# Designing a minibinder for ribosomal RNA small subunit methyltransferase G

The target is ribosomal RNA small subunit methyltransferase G from Eubacteriales.

Target sequence: MMTYEAAKQLFDGAGLPLTESHFAQFQCYLAELTETNRHMNLTAITEPAEAWEKHFLDCAILLQKVQLPLGATCIDVGTGAGFPGMVLALLRPDLQVTLLDSLQKRIGFLEQTAAKLGLANVRCIHARAEDGAKLPELREQFDMATARAVAAMPVLTEYCLPFVKQGGVFAAMKGPSETAEQAETAAKLLGGEIVGEESYTLPTAGERKLIRIRKTAPTPQKYPRRSDKIKKQPLG

Starting binder sequence: DPLLDFVDELFAFLLDEAGGDSRRREELRKMKARFKRMFATMNEASPEDLARYLKDLKRMIKNEKNPVMKMLMKMLYKKFKKRQ

The two are predicted to dock like this:
């Protein structure tokens, strides 16, 4: 069982504050995640110390690395169990966070969990990323799009960058082997420019990487393509 | 907090004034919630983050068309500017 003292020490080590109220919310989130994971494959990681580091701390570090304006709009593309989007919404109540996922059961979990956490700044949308990015109410409407996913950078960039408004950012949470260069051609075609590739280390889980792409021009209307084409013929 | 107490009282009055107008009542509830979420974020902000948020808020005030929300943002700005 994770104690507040242990969780606070973990967050302090990364230079991040953790209040008792946030600790209670994260413990509620972990409990909901663990219970739901018994009958739905949301995550491989439910052990408390591991989840606190690999889910909560990792996602919280995103807020250090991307300094979002007060009231910023964010979309978490393919959010899954809510990482990083739910954590952003929890720690930054002023943000307006959209959680997008293609699986209805995951959306149900997310809505129920956000309600139990008392989060008023979360909305959930059941849609495939390539379909959602064609909707006028979502396309190029966000200050930040983010994703924590295994998909290669060109694929992930095509799914995510069309959601970002000009001047905004796509922030990709990746493992240490990914490089920003892998996304260079895709970013350019999609109206973006790589602006950062930053490594950081979690205390026990090791190296992580954050790749940031700024939206500098509108994404051409033909993007995102159908999912089968995105996967079979990645841009770049 | 005196500002949060004032906001609670103000919105209690505005909701009563709206009566059965469900659209207006929903608008008021969203406005109050938005204010409280901004307050929470600014109240817990580091000095560096607070400085950035105050700049963001000044821009938001300039662009805000709703007079109640604009007034609330100005009060928020004044409160947290003192902390800076």
């Amino acid at each position: 069982m994770m104690t507040y003292e242990a969780a606070k020490q973990l967050f302090d080590g990364a230079g991040l504050p953790l209040t008792e109220s946030h600790f209670a919310q994260f413990q509620c989130y972990l409990a909901e995640l663990t219970e739901t994971n018994r009958h739905m494959n949301l995550t491989a990681i439910t052990e408390p110390a591991e989840a606190w580091e690999k889910h909560f701390l990792d996602c919280a570090i995103l807020l250090q690395k991307v300094q979002l304006p007060l009231g910023a709009t964010c979309i978490d593309v393919g959010t899954g169990a809510g990482f990083p989007g739910m954590v952003l919404a929890l720690l930054r109540p002023d943000l307006q966070v959209t959680l997008l996922d293609s699986l209805q059961k995951r959306i149900g979990f997310l809505e129920q969990t956000a309600a139990k956490l008392g989060l008023a700044n979360v909305r959930c949308i059941h849609a495939r990323a390539e379909d959602g990015a064609k909707l006028p109410e979502l396309r190029e409407q966000f200050d930040m799009a983010t994703a924590r996913a295994v998909a290669a950078m060109p694929v992930l960039t095509e799914y995510c960058l069309p959601f970002v408004k000009q001047g905004g950012v796509f922030a990709a949470m990746k493992g240490p082997s990914e490089t920003a260069e892998q996304a260079e051609t895709a970013a350019k075609l999609l109206g973006g420019e790589i602006v950062g590739e930053e490594s950081y280390t979690l205390p026990t889980a090791g190296e992580r990487k954050l790749i940031r792409i700024r939206k500098t021009a509108p994404t051409p209307q033909k993007y995102p393509r159908r999912s089968d084409k995105i996967k079979k013929q990645p841009l770049g | 907090d005196p500002l949060l107490d004032f906001v609670d009282e103000l919105f209690a009055f505005l909701l009563d004034e709206a009566g059965g107008d469900s659209r207006r009542r929903e608008e008021l509830r969203k406005m109050k919630a938005r204010f409280k979420r901004m307050f929470a974020t600014m109240n817990e902000a580091s000095p560096e983050d607070l400085a950035r948020y105050l700049k963001d808020l000044k821009r938001m005030i300039k662009n805000e068309k709703n007079p109640v929300m604009k007034m609330l943002m100005k009060m928020l700005y004044k409160k947290f500017k003192k902390r800076q």

Every structure and outcome here is a computed prediction, not a laboratory measurement.

## 1. Arg37Trp/Tyr53Trp

Does the Arg37Trp/Tyr53Trp variant show higher predicted affinity than the starting binder?

Result: No, far lower. In the starting binder, Arg37 on helix 2 hydrogen-bonds to the backbone of target Pro93. Tyr53 on helix 3 rests against target Leu70 and hydrogen-bonds to target Arg92. With two bulky tryptophans, no reliable binding position emerges, and neither can be blamed alone. The starting design remains the incumbent, the best so far.

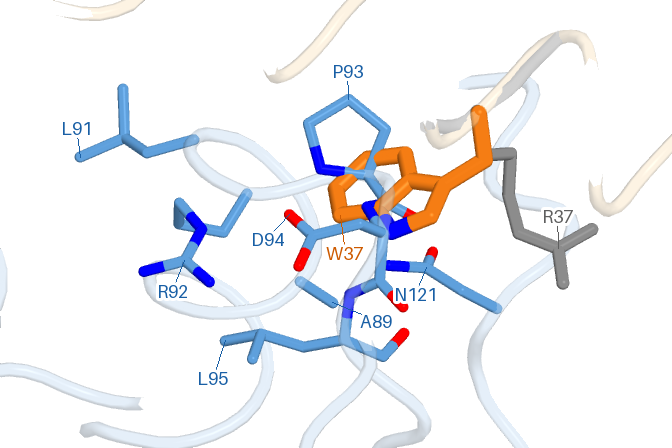
Arg37Trp is overlaid on the earlier pose near target Pro93 and Asn121, with the old side chain gray, the new one orange and target residues blue. These views use one predicted model apiece and draw its polar contacts as dashes; the discussion ignores those that don't recur across predictions.

## 2. Tyr53Trp/Met60Trp

Is the Tyr53Trp/Met60Trp variant predicted to hold the target as well as the incumbent?

Result: No, much less well. Both original helix 3 residues touch target Leu70, and the variant cannot be placed with confidence. Tryptophan is hydrophobic, but two such rings may crowd the space around that leucine.

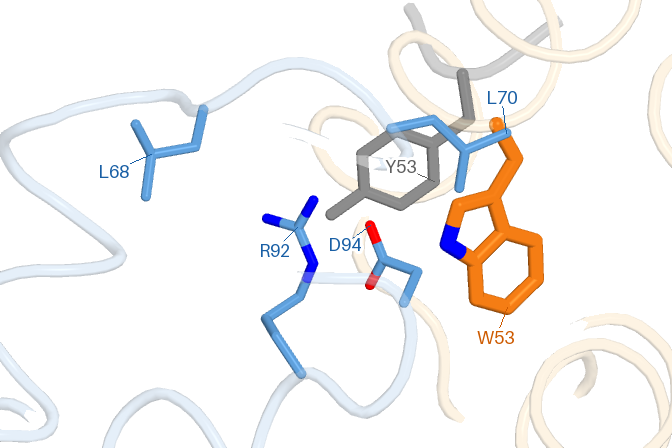
Tyr53Trp is overlaid on the earlier pose beside target Leu70 and Arg92.

## 3. Met38Leu/Lys82Ala

What is the net effect of Met38Leu/Lys82Ala on modelled binding?

Result: A net gain. Leu38 on binder helix 2 keeps methionine's contact with target Leu70, while position 82 on helix 4 has no lasting target contact either way. The less flexible leucine may pack at lower cost, though the two mutations are not separated. This variant becomes the incumbent.

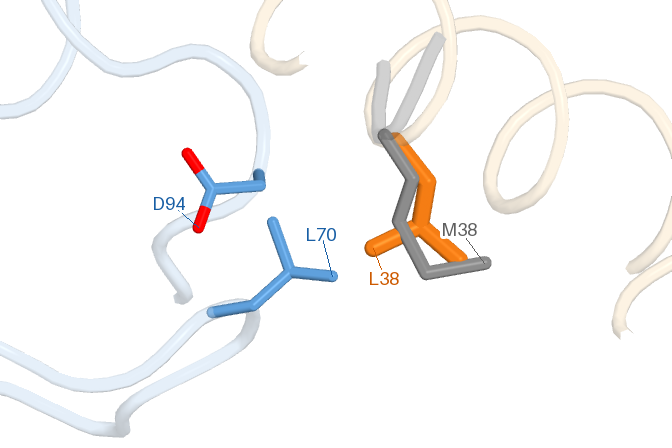
Met38Leu is shown with target Leu70 and Asp94.

## 4. Arg37Gly/Leu38Phe

Is Arg37Gly/Leu38Phe predicted to make a stronger binder, a weaker one, or no difference?

Result: A much stronger binder. Gly37 gives up arginine's hydrogen bond and packing, and only grazes target Pro93 and Asp94. Phe38 reaches beyond target Leu70 to Gly71 and Asp94, while binder Thr41 shifts its packing from target Leu70 to Arg92. Removing a long side chain may let helix 2 settle against the target loop, but either mutation could be responsible. Both carry forward.

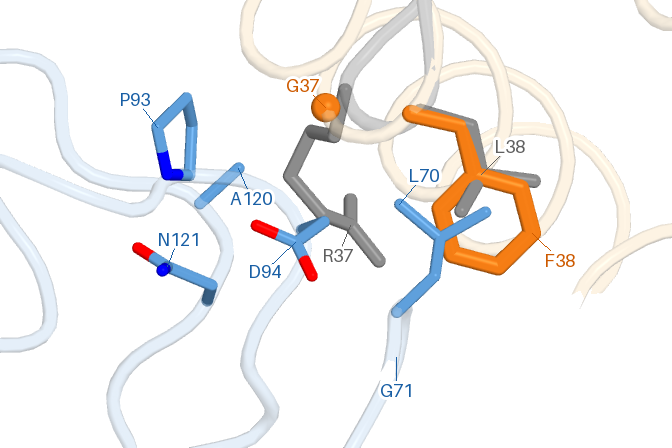
Arg37Gly/Leu38Phe is shown with target Leu70, Gly71, Pro93 and Asp94.

## 5. Met42Tyr/Asp49Glu/Asp56Asn

Could Met42Tyr/Asp49Glu/Asp56Asn boost affinity for the target?

Result: No, predicted binding falls sharply. In the incumbent, Met42 touches target Leu70, Asp56 hydrogen-bonds to that leucine's backbone, and Asp49 brushes target Gln67. The variant has no dependable pose. Tyrosine may be too large here, or neutral asparagine a poorer hydrogen-bond acceptor than aspartate.

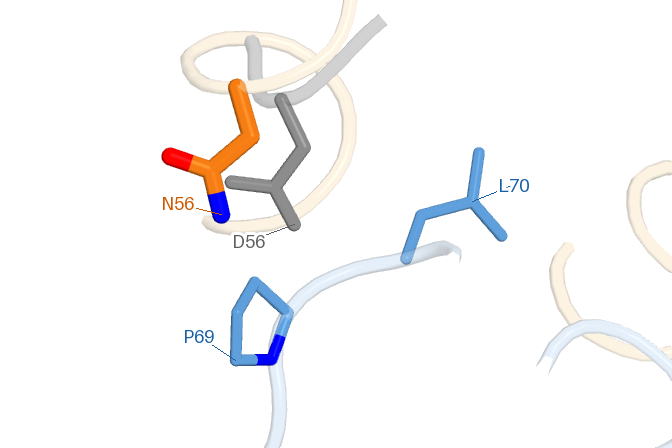
Asp56Asn is shown with target Pro69 and Leu70.

## 6. Ala33Ile/Thr41Tyr

Does Ala33Ile/Thr41Tyr enhance computed affinity over the incumbent?

Result: No, it is greatly diminished. On helix 2, Ile33 gains packing against target Ala120, and Tyr41 hydrogen-bonds to target Arg92. However, threonine's bonds to the backbone and side chain of target Asp94 disappear, and binder Tyr53 loses its hold on Arg92. The new contacts appear to be worth less than the old.

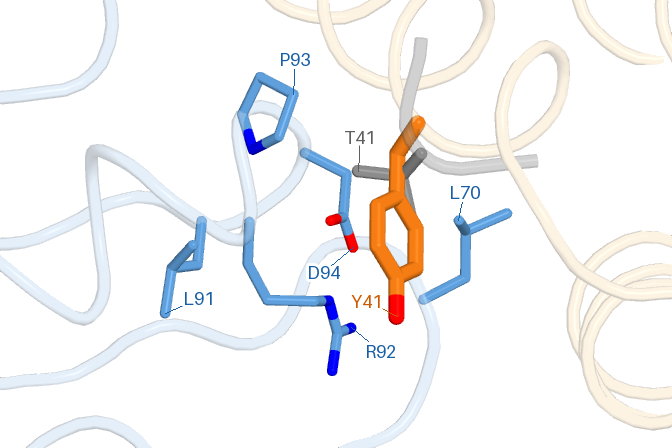
Thr41Tyr is shown with target Arg92, Pro93 and Asp94.

## 7. Phe38Asp/Asp56Pro

With Phe38Asp/Asp56Pro, is the binder expected to hold on as well as before?

Result: No, far less well. No trustworthy complex emerges. Aspartate puts a charge where Phe38 meets the nonpolar target Leu70. Proline cannot reproduce Asp56's hydrogen bond to the target backbone and may distort helix 3. Either change could explain the loss.

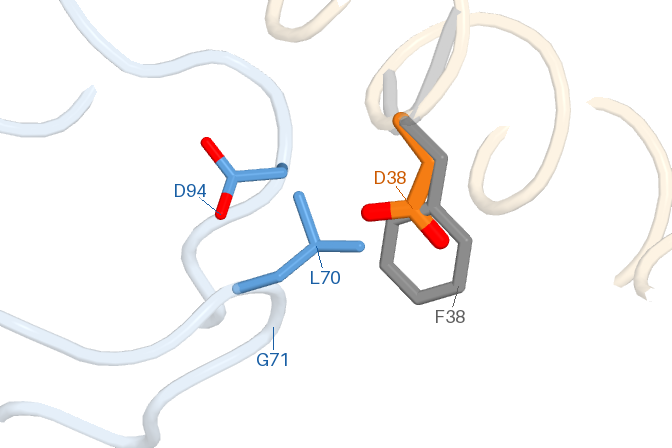
Phe38Asp is overlaid on the earlier pose near target Leu70, Gly71 and Asp94.

## 8. Gly37Ala/Thr41Ile

What happens overall to predicted binding with Gly37Ala/Thr41Ile?

Result: A net loss. Both new side chains lie against target Pro93 and Asp94, but isoleucine lacks threonine's hydroxyl, and the hydrogen bonds to Asp94 vanish. Binder Tyr53 also parts from target Arg92. Added nonpolar contact seems a poor substitute for these polar links.

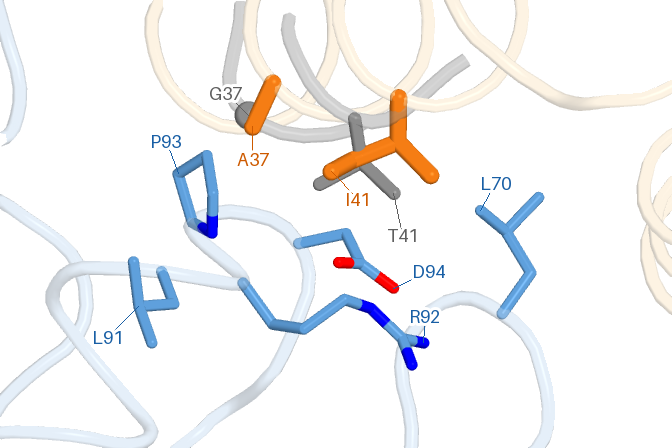
Gly37Ala/Thr41Ile is shown with target Leu70, Arg92, Pro93 and Asp94.

## 9. Glu9Arg/Phe38Leu/Met42Leu

Where does the prediction place Glu9Arg/Phe38Leu/Met42Leu: stronger, weaker or unchanged?

Result: Stronger. Both new leucines contact target Leu70, while position 9 on helix 1 makes no steady contact before or after. The backbone of binder Gly37 gains a hydrogen bond to the backbone of target Asp94, and binder Thr41 moves its packing from target Arg92 to Leu70. Trimming the ring at 38 may let helix 2 sit closer, although no mutation is isolated. This variant becomes the incumbent.

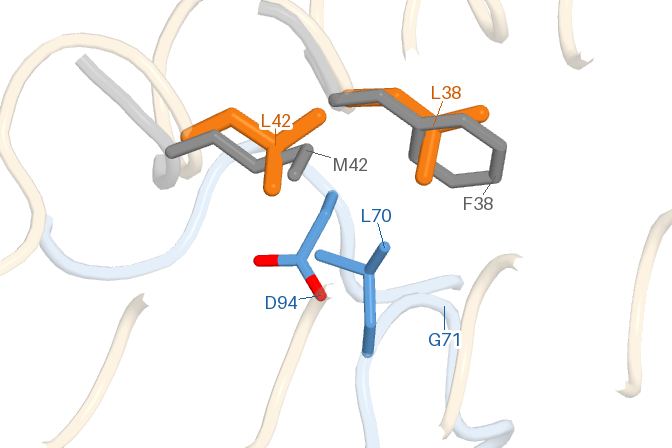
Phe38Leu/Met42Leu is shown with target Leu70, Gly71 and Asp94.

## 10. Thr41His/Arg52Gln/Arg59Tyr

Could Thr41His/Arg52Gln/Arg59Tyr tighten binding?

Result: No, it is predicted to weaken it. His41 hydrogen-bonds to target Arg92 instead of Asp94, and binder Gly37 and Tyr53 lose their hydrogen bonds to the target. On helix 3, Gln52 drops arginine's contact with target Gln67, while position 59 stays unengaged. The broken polar network is a plausible cause.

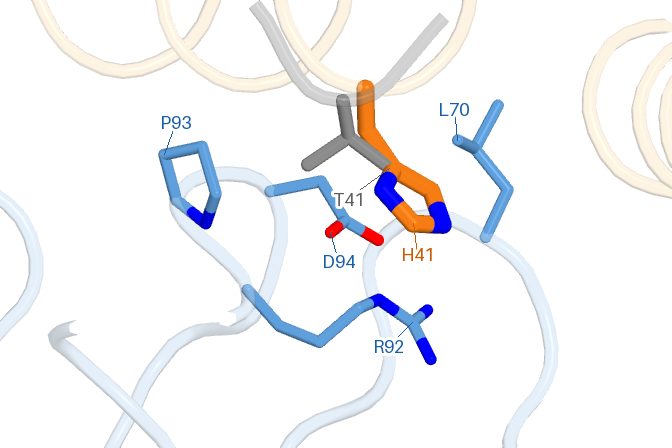
Thr41His is shown with target Leu70, Arg92 and Asp94.

## 11. Arg34His/Leu38Met/Thr41His

Does the Arg34His/Leu38Met/Thr41His variant exceed the incumbent in modelled affinity?

Result: No, it falls far short. His34 on helix 2 makes fuller contact with target Gln96, and Met38 still touches target Leu70. His41 again bonds to target Arg92 in place of Asp94, and the hydrogen bonds from binder Gly37 and Tyr53 again disappear. The repetition points toward His41, without proving it responsible for the whole loss.

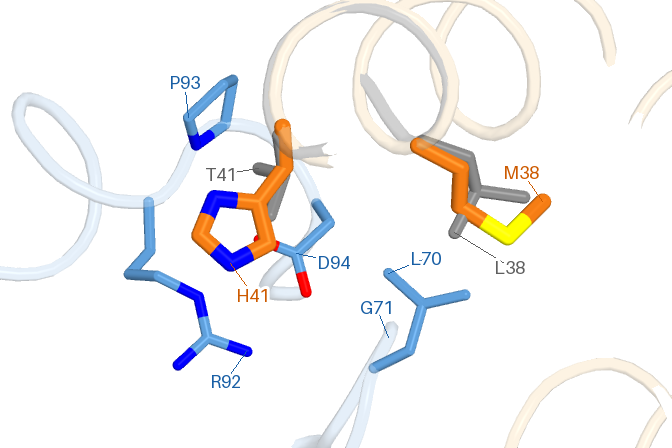
Leu38Met/Thr41His is shown with target Leu70, Arg92 and Asp94.

## 12. Leu38Tyr/Thr41Tyr/Asp56Trp

Does Leu38Tyr/Thr41Tyr/Asp56Trp preserve the binder's predicted grip?

Result: No, the grip is much weaker. All three incumbent residues touch target Leu70, and Thr41 and Asp56 also supply hydrogen bonds. The variant finds no convincing position, perhaps because three aromatic side chains cannot fit where compact ones do.

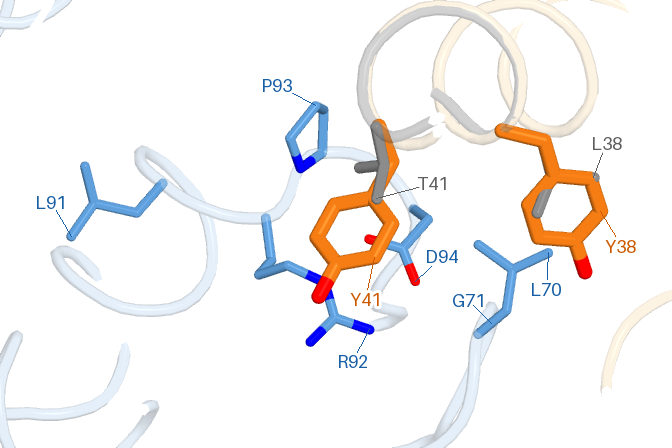
Leu38Tyr/Thr41Tyr is overlaid on the earlier pose near target Leu70, Arg92 and Asp94.

## 13. Ala33Phe/Thr41Trp/Leu57Thr

What is the net computed effect of Ala33Phe/Thr41Trp/Leu57Thr on binding?

Result: A large loss. In the incumbent, Ala33 skims target Ala120, Thr41 bonds to target Asp94, and Leu57 on helix 3 meets target Leu70. The variant's placement is too uncertain to read. Tryptophan probably disrupts the polar anchor, while Thr57 offers less hydrophobic surface.

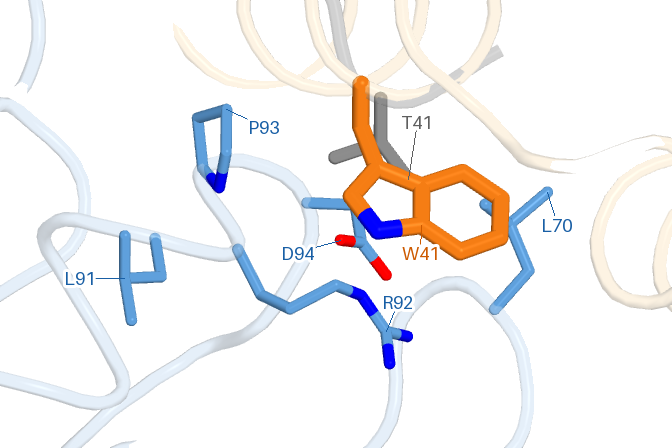
Thr41Trp is overlaid on the earlier pose near target Leu70, Arg92 and Asp94.

## 14. Gly37His/Arg59Val

Should Gly37His/Arg59Val be classed as a stronger, weaker or equivalent binder?

Result: Much weaker, by prediction. His37 lies against target Pro93, Ala120 and Asn121, as the original arginine does, but the backbone bond to target Asp94 is gone and binder Ala40 leaves Pro93. Position 59 has no lasting contact in either form, suggesting that bulk at 37 holds helix 2 off the loop.

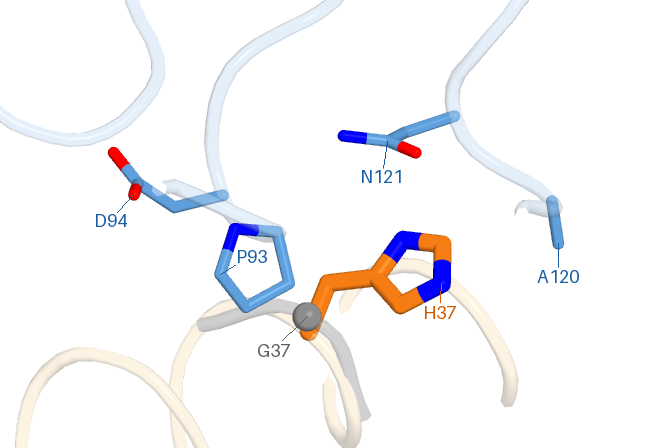
Gly37His is shown with target Pro93, Asp94, Ala120 and Asn121.

## 15. Asp56Ala/Leu57Lys

Might Asp56Ala/Leu57Lys raise affinity for the target?

Result: No, expected binding drops steeply. Alanine removes the group that hydrogen-bonds to the backbone of target Leu70, and lysine brings a charge to a position that packs against that leucine. No reliable pose remains to show which matters more.

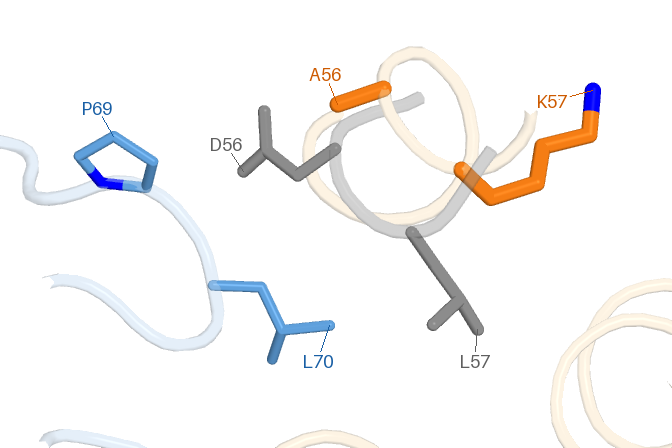
Asp56Ala/Leu57Lys is overlaid on the earlier pose beside target Pro69 and Leu70.

## 16. Tyr53Phe/Leu57Phe

Does Tyr53Phe/Leu57Phe improve on the incumbent's predicted affinity?

Result: No, it greatly reduces it. The variant cannot be confidently placed. Phe53 keeps a ring but lacks the hydroxyl for hydrogen bonding to target Arg92, while Phe57 may crowd target Leu70. Even conservative-looking mutations can be costly together.

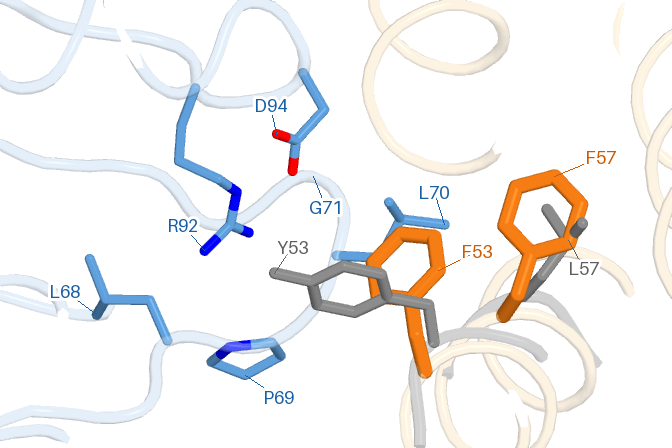
Tyr53Phe/Leu57Phe is overlaid on the earlier pose near target Leu70 and Arg92.

## 17. Glu17Ala/Ala51Pro

Is the Glu17Ala/Ala51Pro variant modelled to hold on as well as the incumbent?

Result: Yes, about as well. Neither position 17 on helix 1 nor position 51 on helix 3 steadily contacts the target, before or after, which may explain the tolerance. The incumbent stays.

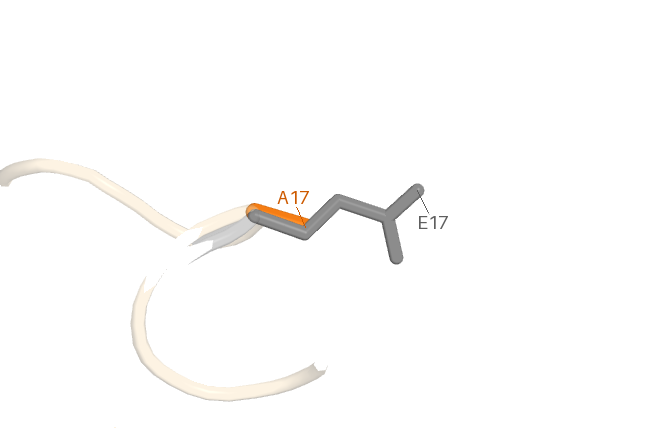
Glu17Ala is shown with no target residue near enough to draw.

## 18. Thr41Glu/Met60Tyr

On balance, how does Thr41Glu/Met60Tyr change predicted binding?

Result: A large loss. The binder shifts, and neither new residue keeps a steady target contact. Binder Gly37 loses its bond to target Asp94, and binder Ala40 and Tyr53 lose packing against target Pro93 and Arg92, respectively. Glu41 may be repelled by Asp94, or Tyr60 may fit poorly against target Leu70.

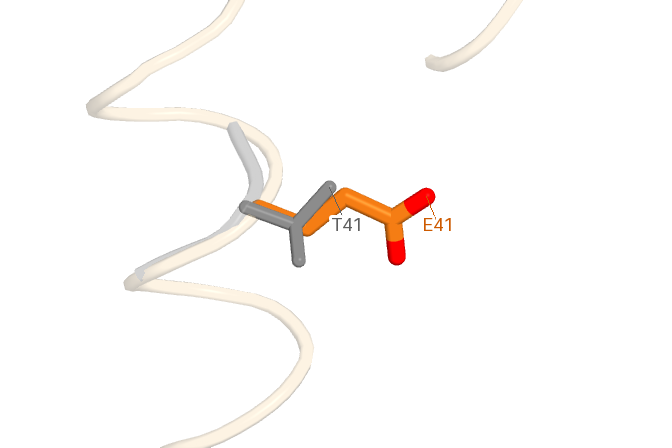
Thr41Glu is shown with the old binder overlaid on the new pose and no target residue near enough to draw.

## What the target wants from a binder

The best design overall is variant 9, predicted to bind far better than the start. It carries Glu9Arg/Arg37Gly/Met38Leu/Met42Leu/Lys82Ala.

Final binder sequence: DPLLDFVDRLFAFLLDEAGGDSRRREELRKMKARFKGLFATLNEASPEDLARYLKDLKRMIKNEKNPVMKMLMKMLYKKFKARQ

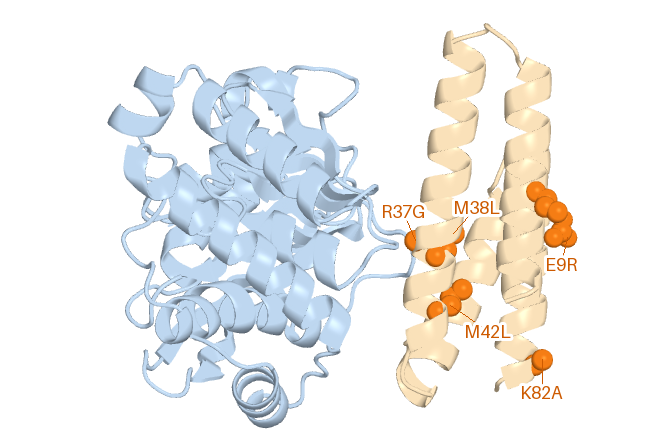
The final complex is shown with the target pale blue, the binder pale orange and side chains that differ from the start as orange spheres.

The predictions favor a snug hydrophobic cradle around target Leu70, built from binder Leu38, Leu42, Tyr53, Leu57 and Met60. Position 38 also accommodates phenylalanine. At the rim, they favor binder Asp56 bonding to the backbone of target Leu70, and the hydroxyl of binder Tyr53 bonding to target Arg92. Binder Arg52 adds contact with target Gln67.

Against the target loop containing Pro93 and Asp94, they favor small binder residues: Gly37 for a backbone hydrogen bond, Ala40 for packing, and Thr41 for bonds to both the backbone and side chain of Asp94. Every variant replacing Thr41, Tyr53, Asp56, Leu57 or Met60 fares worse, although each carries more than one mutation, so individual roles remain inferences.

The predictions argue against bulk at binder positions 37 and 41, new charges or oversized rings around target Leu70, and extra contacts bought at the cost of the hydrogen bonds to target Asp94.